# Fitting a helical minibinder to a bacterial DNA-binding protein

A surface that mixes hydrophobic side chains, charged groups and exposed backbone poses a chemical problem: a binder must cover the greasy parts while compensating the polar groups for the water they lose. The target here, a DNA-binding protein from Alphaproteobacteria, presents such a surface to two helices of a 94-residue minibinder.

Target sequence: MLSKPFMTTQEIAELLKVREPTVRSWIHHQELRAIRLGREFRVAVKDLEAFVNEHATRAPSSGRETKDG

Starting binder sequence: SELERLRGELEDAMESSRYLLELFEEQVDGVPPEEFEGYAGEQIEISERLEERLERLGAYVPEYAEEVERLIAALREMRRILRERVAEIRRAAQ

A model of the two together, with the target as the first chain:
């Protein structure tokens, strides 16, 4: 969805069906890159897609397709 | 402790600025013309917020002054390029 090149942590949590603190944990552990704007984060959609592809076995409902699906 | 917190916040703003600039360099040539204005608007807004943070936090951590100035200049240059490309796209559509 290129009309929205960045997503917030709440938008990501809703998209991936996880809790928002889980998304913040990924950012704090440097598994998901983010731009920090004070209390807010912005995640580039391209980096989110790469994160999901590399961590598909972690996301319970995302489908555990083989790498590179 | 307060100084360490301000330094950490400045380092976060500096890293965020570098990341935004890297994304710009990787993405800008691949954004379709119909979506370019939206892309540019978000990049510009985020960069302005980062510049404001760099200016405020940089005043408290003079050891980073040179790099902060370099990042601010790069953010401004990125916005200039984005605005020029929006103008070019608008002219081509007219």
């Amino acid at each position: 969805m290129l009309s929205k090149p960045f997503m917030t942590t709440q938008e990501i949590a809703e998209l991936l069906k996880v809790r928002e603190p889980t998304v913040r944990s990924w950012i704090h552990h440097q598994e998901l890159r983010a731009i920090r704007l004070g209390r807010e984060f912005r995640v580039a959609v391209k980096d989110l897609e790469a994160f999901v592809n590399e961590h598909a076995t972690r996301a319970p409902s995302s489908g555990r397709e083989t790498k590179d699906g | 402790s307060e100084l360490e917190r301000l330094r950490g916040e400045l380092e976060d703003a500096m890293e965020s600025s570098r990341y935004l600039l890297e994304l710009f360099e990787e993405q800008v040539d691949g954004v379709p013309p119909e979506e370019f204005e939206g892309y540019a608007g978000e990049q510009i807004e985020i960069s302005e917020r980062l510049e404001e943070r760099l200016e405020r936090l940089g005043a408290y951590v003079p050891e980073y002054a040179e790099e902060v100035e370099r990042l601010i200049a790069a953010l401004r240059e990125m916005r200039r390029i984005l605005r020029e490309r929006v103008a070019e796209i608008r002219r081509a559509a007219q």

At the outset, binder helix 1 lies along target residues Arg33 to Arg36, while helix 2 runs from the target's N-terminal loop toward its Leu37 and Glu40. Each trial mutates the baseline, the best binder so far, and is compared with it. Every structure, and every gain, loss or lack of change, is computed rather than measured.

## Trial 1: Ser16Ile

With Ser16Ile, computed binding goes down sharply. Binder Ser16, in helix 1, rests against target Ile35 and hydrogen-bonds to the backbone of target Arg36. The variant cannot be placed reliably on the target. Isoleucine has no hydroxyl, and its branched side chain probably needs more room than the strand allows.

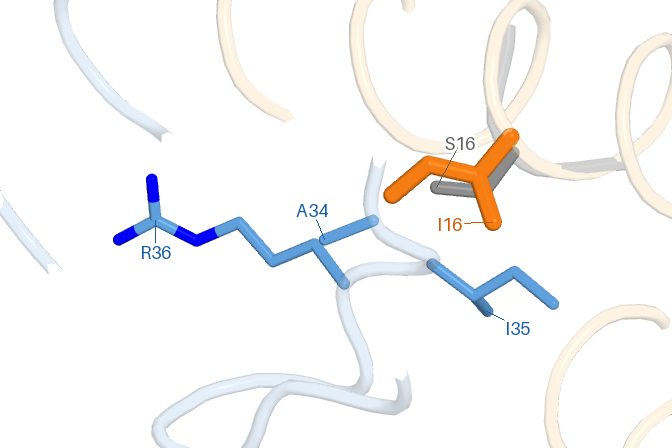
Ser16Ile laid onto the baseline pose, with the old side chain in gray, the new one in orange, and target Ala34, Ile35 and Arg36 in blue. Here and below, any dashes link polar atoms that lie close in one sampled model; the description keeps to bonds found in a majority of the models.

## Trial 2: Asp12Trp

Asp12Trp leaves computed binding about the same and is not kept. The helix 1 aspartate forms a salt bridge with target Arg36, whereas tryptophan lies against target Ile27, Arg36 and Phe41. The added packing may roughly repay the lost charge pair.

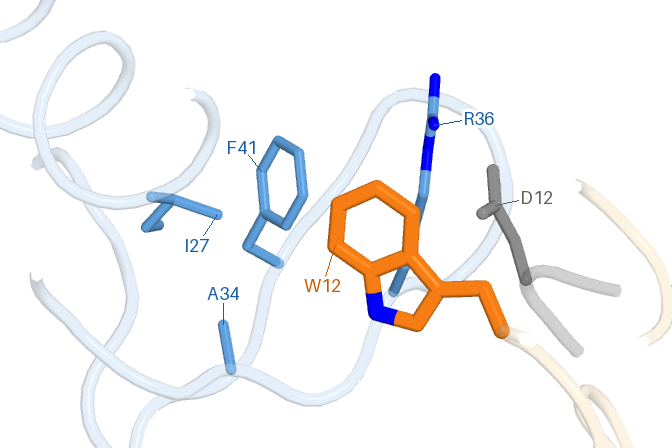
Asp12Trp beside target Ile27, Arg36 and Phe41.

## Trial 3: Ser16Glu

The Ser16Glu variant is predicted to bind far more weakly. Serine's fit against target Ile35 and Arg36 gives way to an uncertain placement of the whole binder. Since charged and hydrophobic replacements fare alike, small size, the hydroxyl or both probably matter here.

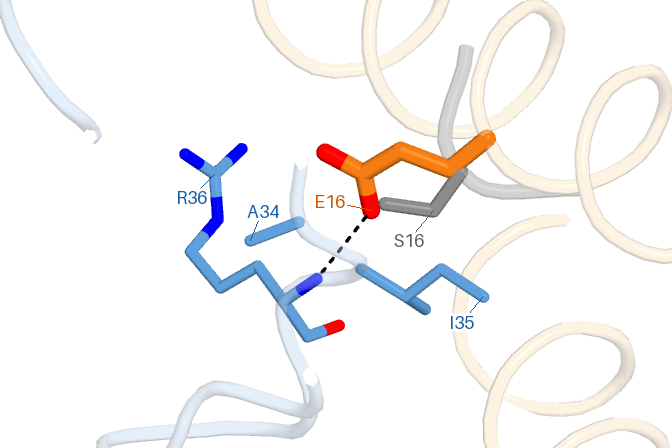
Ser16Glu laid onto the baseline pose, near target Ala34, Ile35 and Arg36.

## Trial 4: Glu42Gln

Computed binding goes up with Glu42Gln, which enters the baseline. In helix 2, glutamate touches target Pro5. Glutamine spreads across target Lys4, Pro5 and Phe6 and hydrogen-bonds to the Phe6 backbone. An amide can donate a hydrogen bond where a carboxylate cannot, a plausible source of the gain.

Elsewhere, binder Glu45 gains a salt bridge with target Arg42. Binder Ser16 loses its backbone hydrogen bond, and binder Leu23 and Gln43 draw back from target Ala44 and Phe6, respectively.

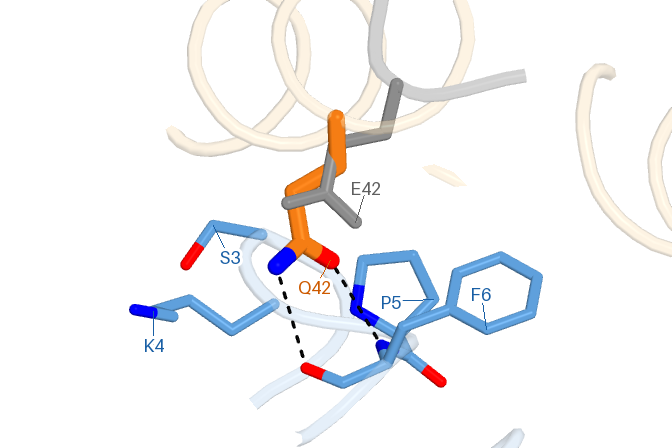
Glu42Gln alongside target Lys4, Pro5 and Phe6.

## Trial 5: Tyr19Asn

Tyr19Asn sends computed binding far down. The helix 1 tyrosine covers target Arg33 and Ile35 and hydrogen-bonds to target Asp47. Asparagine keeps only the Arg33 contact, presumably for lack of reach. Other helix 1 contacts return, but helix 2 suffers, with losses that include the hydrogen bond of binder Gln42 and the salt bridge of binder Glu45.

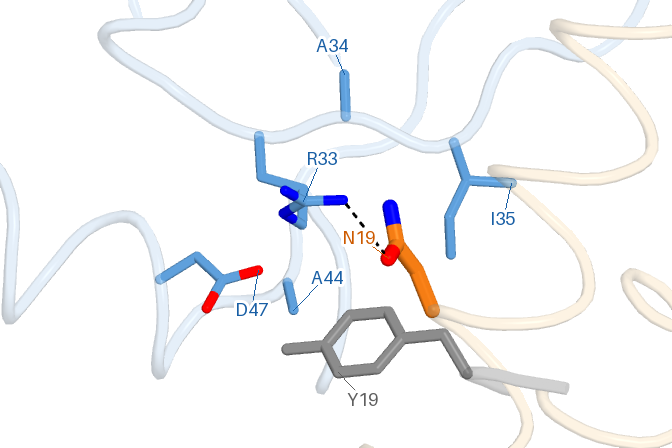
Tyr19Asn among target Arg33, Ile35 and Asp47.

## Trial 6: Gln43Leu

With Gln43Leu the design is predicted to bind more tightly, and it becomes the baseline. The helix 2 glutamine only grazes target Phe6, while leucine settles against it. A nonpolar partner for the aromatic ring likely helps, even though binder Arg53 loses contact with target Leu37.

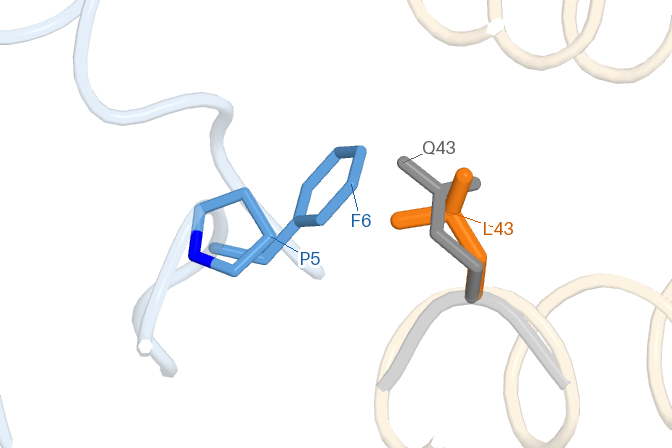
Gln43Leu next to target Pro5 and Phe6.

## Trial 7: Arg53Ile

Arg53Ile makes little difference to computed binding, so the baseline stands. The helix 2 arginine hydrogen-bonds to the backbone of target Arg36 but also brings like charges together. Isoleucine gives up both interactions and leans on target Leu37, while binder Tyr39 loses its backbone hydrogen bond with target Ser3. Gains and losses appear to cancel.

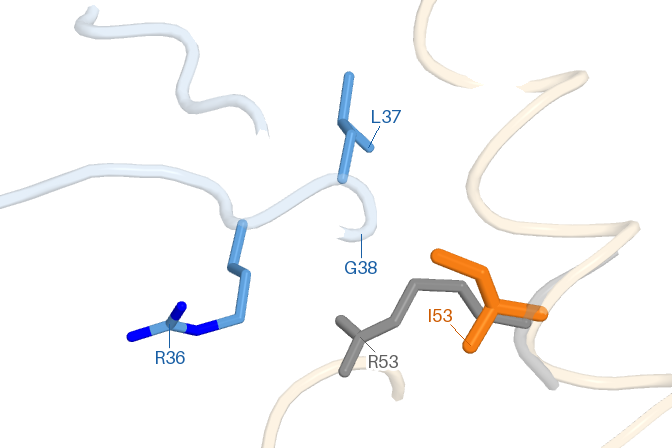
Arg53Ile near target Arg36, Leu37 and Gly38.

## Trial 8: Tyr19Leu

Computed binding goes down steeply with Tyr19Leu. No dependable model of the complex emerges. Leucine is hydrophobic, but it lacks the flat ring that spans target Arg33 and Ile35 and the hydroxyl that reaches target Asp47. Hydrophobicity alone seems insufficient.

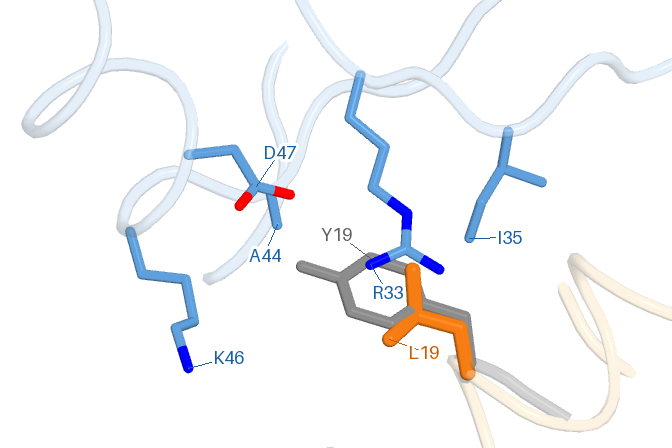
Tyr19Leu laid onto the baseline pose, with target Arg33, Ile35 and Asp47.

## Trial 9: Leu23Trp+Gln27Leu+Glu35Ser

Leu23Trp+Gln27Leu+Glu35Ser is predicted to bind much more weakly. In helix 1, Trp23 retains leucine's contact with target Phe6 and adds target Ala44, but Leu27 lets go of target Leu2. In helix 2, Ser35 only brushes target Met1 and Ser3, where glutamate made firm contact. Binder Ser16 regains its bond to target Arg36 as binder Arg53 loses its own. A looser hold on the target's N-terminus could be responsible, but the mutations cannot be judged separately.

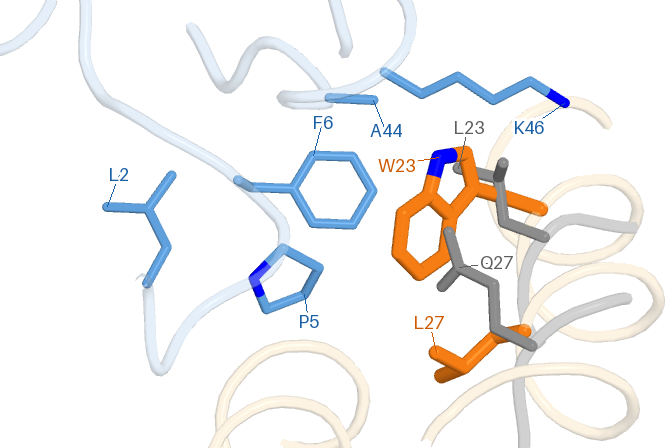
Leu23Trp and Gln27Leu with target Leu2, Phe6 and Ala44.

## Trial 10: Arg53Trp

Arg53Trp brings computed binding down. Tryptophan lies against target Arg36, removing the charge repulsion along with the backbone hydrogen bond. Unlike isoleucine, it does not engage target Leu37, which may leave the lost bond uncompensated.

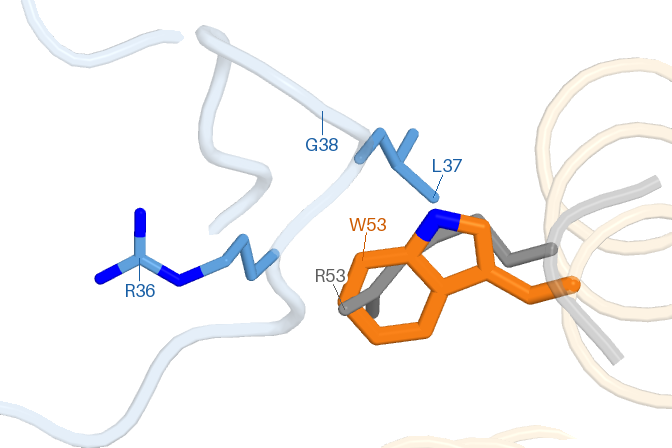
Arg53Trp near target Arg36, Leu37 and Gly38.

## Trial 11: Asp12Asn

The Asp12Asn variant is predicted to bind more weakly. In this background, both side chains merely skim target Arg36. Binder Glu9 picks up a salt bridge to that arginine, and binder Tyr39 loses its backbone bond with target Ser3. Lost charge is an incomplete explanation, since uncharged tryptophan is tolerated in trial 2, and the contacts leave the cause unclear.

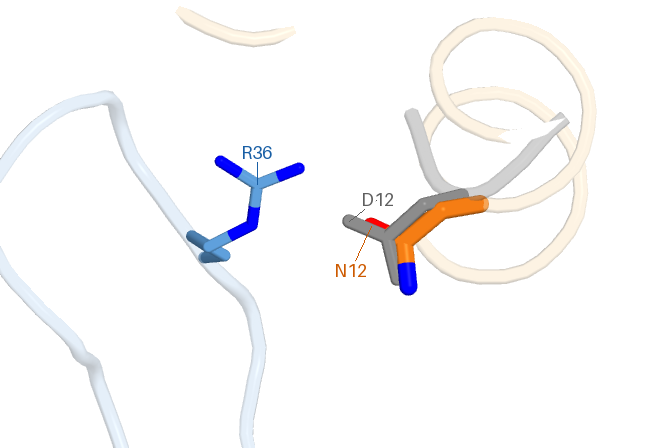
Asp12Asn beside target Arg36.

## Trial 12: Leu20Asn

With Leu20Asn, computed binding goes far down. The helix 1 leucine bridges target Phe6 and Ile35, whereas asparagine touches only Ile35. Backbone hydrogen bonds shift too, with binder Ser16 gaining its bond and binder Tyr39 and Arg53 losing theirs. Burying a polar amide against this hydrophobic patch is probably costly.

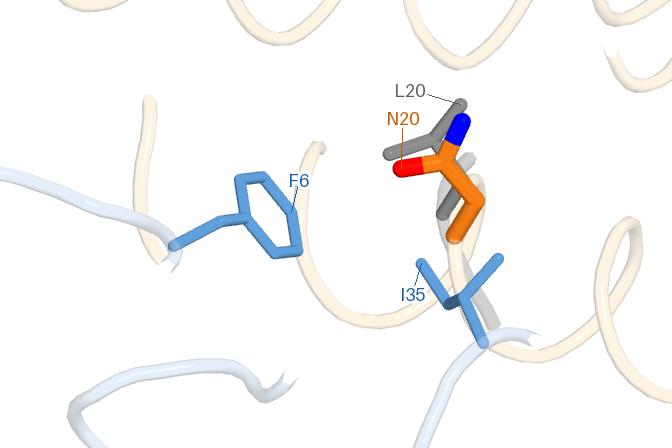
Leu20Asn with target Phe6 and Ile35.

## Trial 13: Tyr19Asp

Tyr19Asp is predicted to bind far more weakly. Its position on the target is uncertain, so new contacts cannot be read. Aspartate removes the ring that covers target Arg33 and Ile35, and its charge might also repel target Asp47.

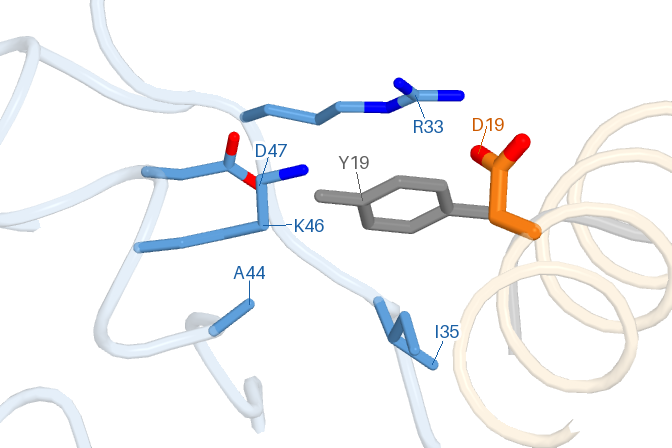
Tyr19Asp laid onto the baseline pose, near target Arg33, Ile35 and Asp47.

## Trial 14: Tyr19Asn

Tyr19Asn, now made in the baseline carrying Leu43, again drives computed binding sharply down. This time the binder finds no reliable placement. Better packing at target Phe6 apparently cannot replace tyrosine's contacts with target Arg33, Ile35 and Asp47.

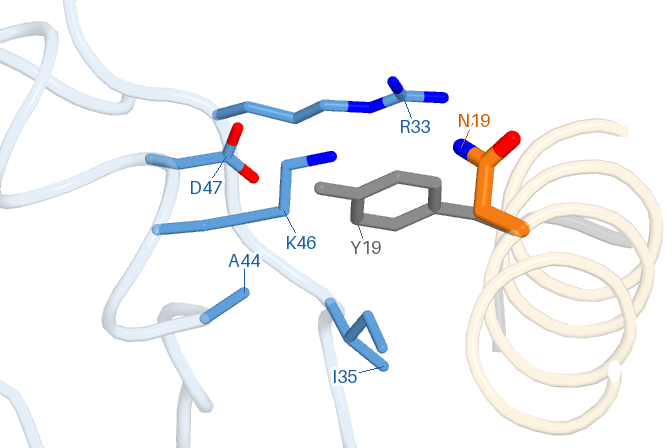
Tyr19Asn laid onto the baseline pose, with target Arg33, Ile35 and Asp47.

## Trial 15: Gly41Ala+Leu43His+Arg53Ile

Computed binding goes up with Gly41Ala+Leu43His+Arg53Ile, and all three helix 2 mutations join the baseline. Binder position 41 makes no lasting target contact before or after, although alanine generally favors a helix more than glycine does. Binder His43 takes over the contact with target Phe6. Binder Ile53 exchanges the hydrogen bond and repulsion at target Arg36 for contact with target Leu37. Because Arg53Ile alone is neutral, the gain probably involves the other mutations or the combination, but the contacts do not identify its source.

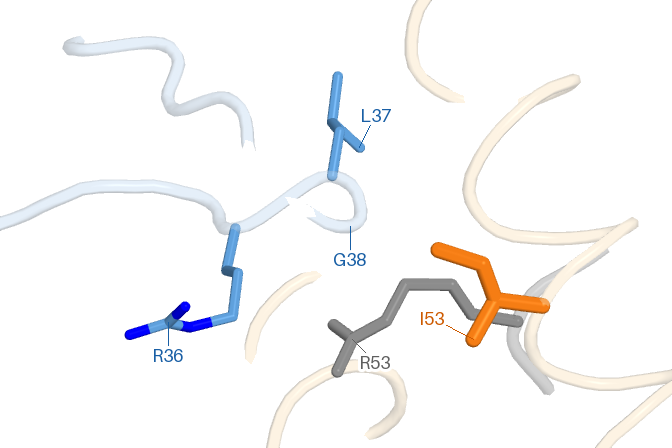
Arg53Ile with target Arg36, Leu37 and Gly38.

## Trial 16: Tyr39Phe+Gln42Ala+His43Met

Tyr39Phe+Gln42Ala+His43Met is predicted to bind much more weakly and is not kept. Binder Phe39 still meets target Pro5 but loses target Leu2 and the backbone bond with target Ser3. Binder Ala42 gives up target Lys4 and the hydrogen bond to target Phe6, while binder Met43 preserves the packing against Phe6. Binder Val31 and Glu35 also lose contacts with the target's N-terminal loop. That loop seems partly released, though no single mutation can be blamed.

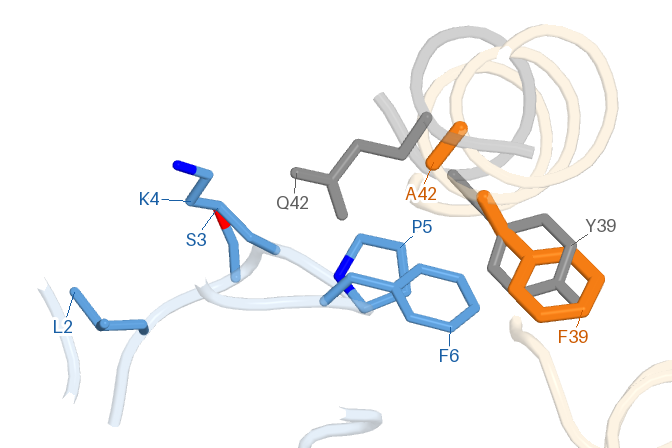
Tyr39Phe and Gln42Ala along target Leu2 to Phe6.

## The resulting design: Gly41Ala+Glu42Gln+Gln43His+Arg53Ile

The best design comes from trial 15 and is predicted, with a confidently modelled interface, to bind far more tightly than the starting binder.

Final binder sequence: SELERLRGELEDAMESSRYLLELFEEQVDGVPPEEFEGYAAQHIEISERLEEILERLGAYVPEYAEEVERLIAALREMRRILRERVAEIRRAAQ

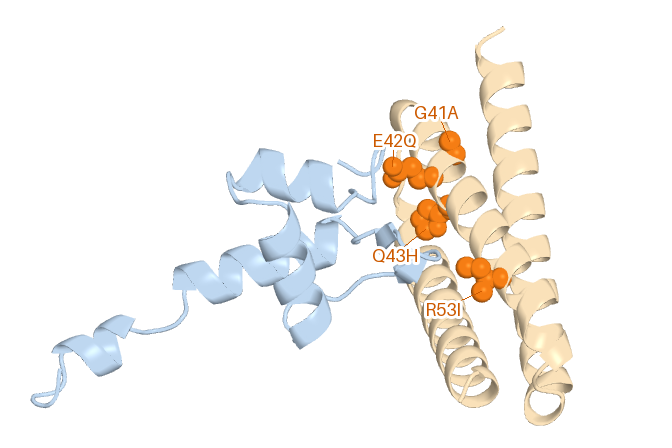
The whole final complex, with the target in pale blue, the binder in pale orange, and side chains that differ from the start as orange spheres.

## What this target wants from a binder

On binder helix 1, the predictions favor a small serine at 16 against the target strand, a tyrosine at 19 reaching from target Ile35 to Asp47, and a hydrophobic leucine at 20 over target Phe6 and Ile35.

On helix 2, they favor glutamine at 42 to bond with the target backbone, and a side chain at 43 that rests on target Phe6, such as leucine or, in the combination tested, histidine. Binder position 53 accepts arginine or isoleucine. Binder Tyr39 lines the target's N-terminal loop, and binder Ile46 and Leu50 cover target Ile35 and Leu37, although none of these is tested alone. Salt bridges from acidic binder residues to target Arg33, Arg36, Arg42 and Lys46 surround this core.

The predictions argue against larger side chains at binder position 16, shorter nonaromatic ones at 19, asparagine at 12 or 20, tryptophan at 53, and combinations that loosen the target's N-terminal loop.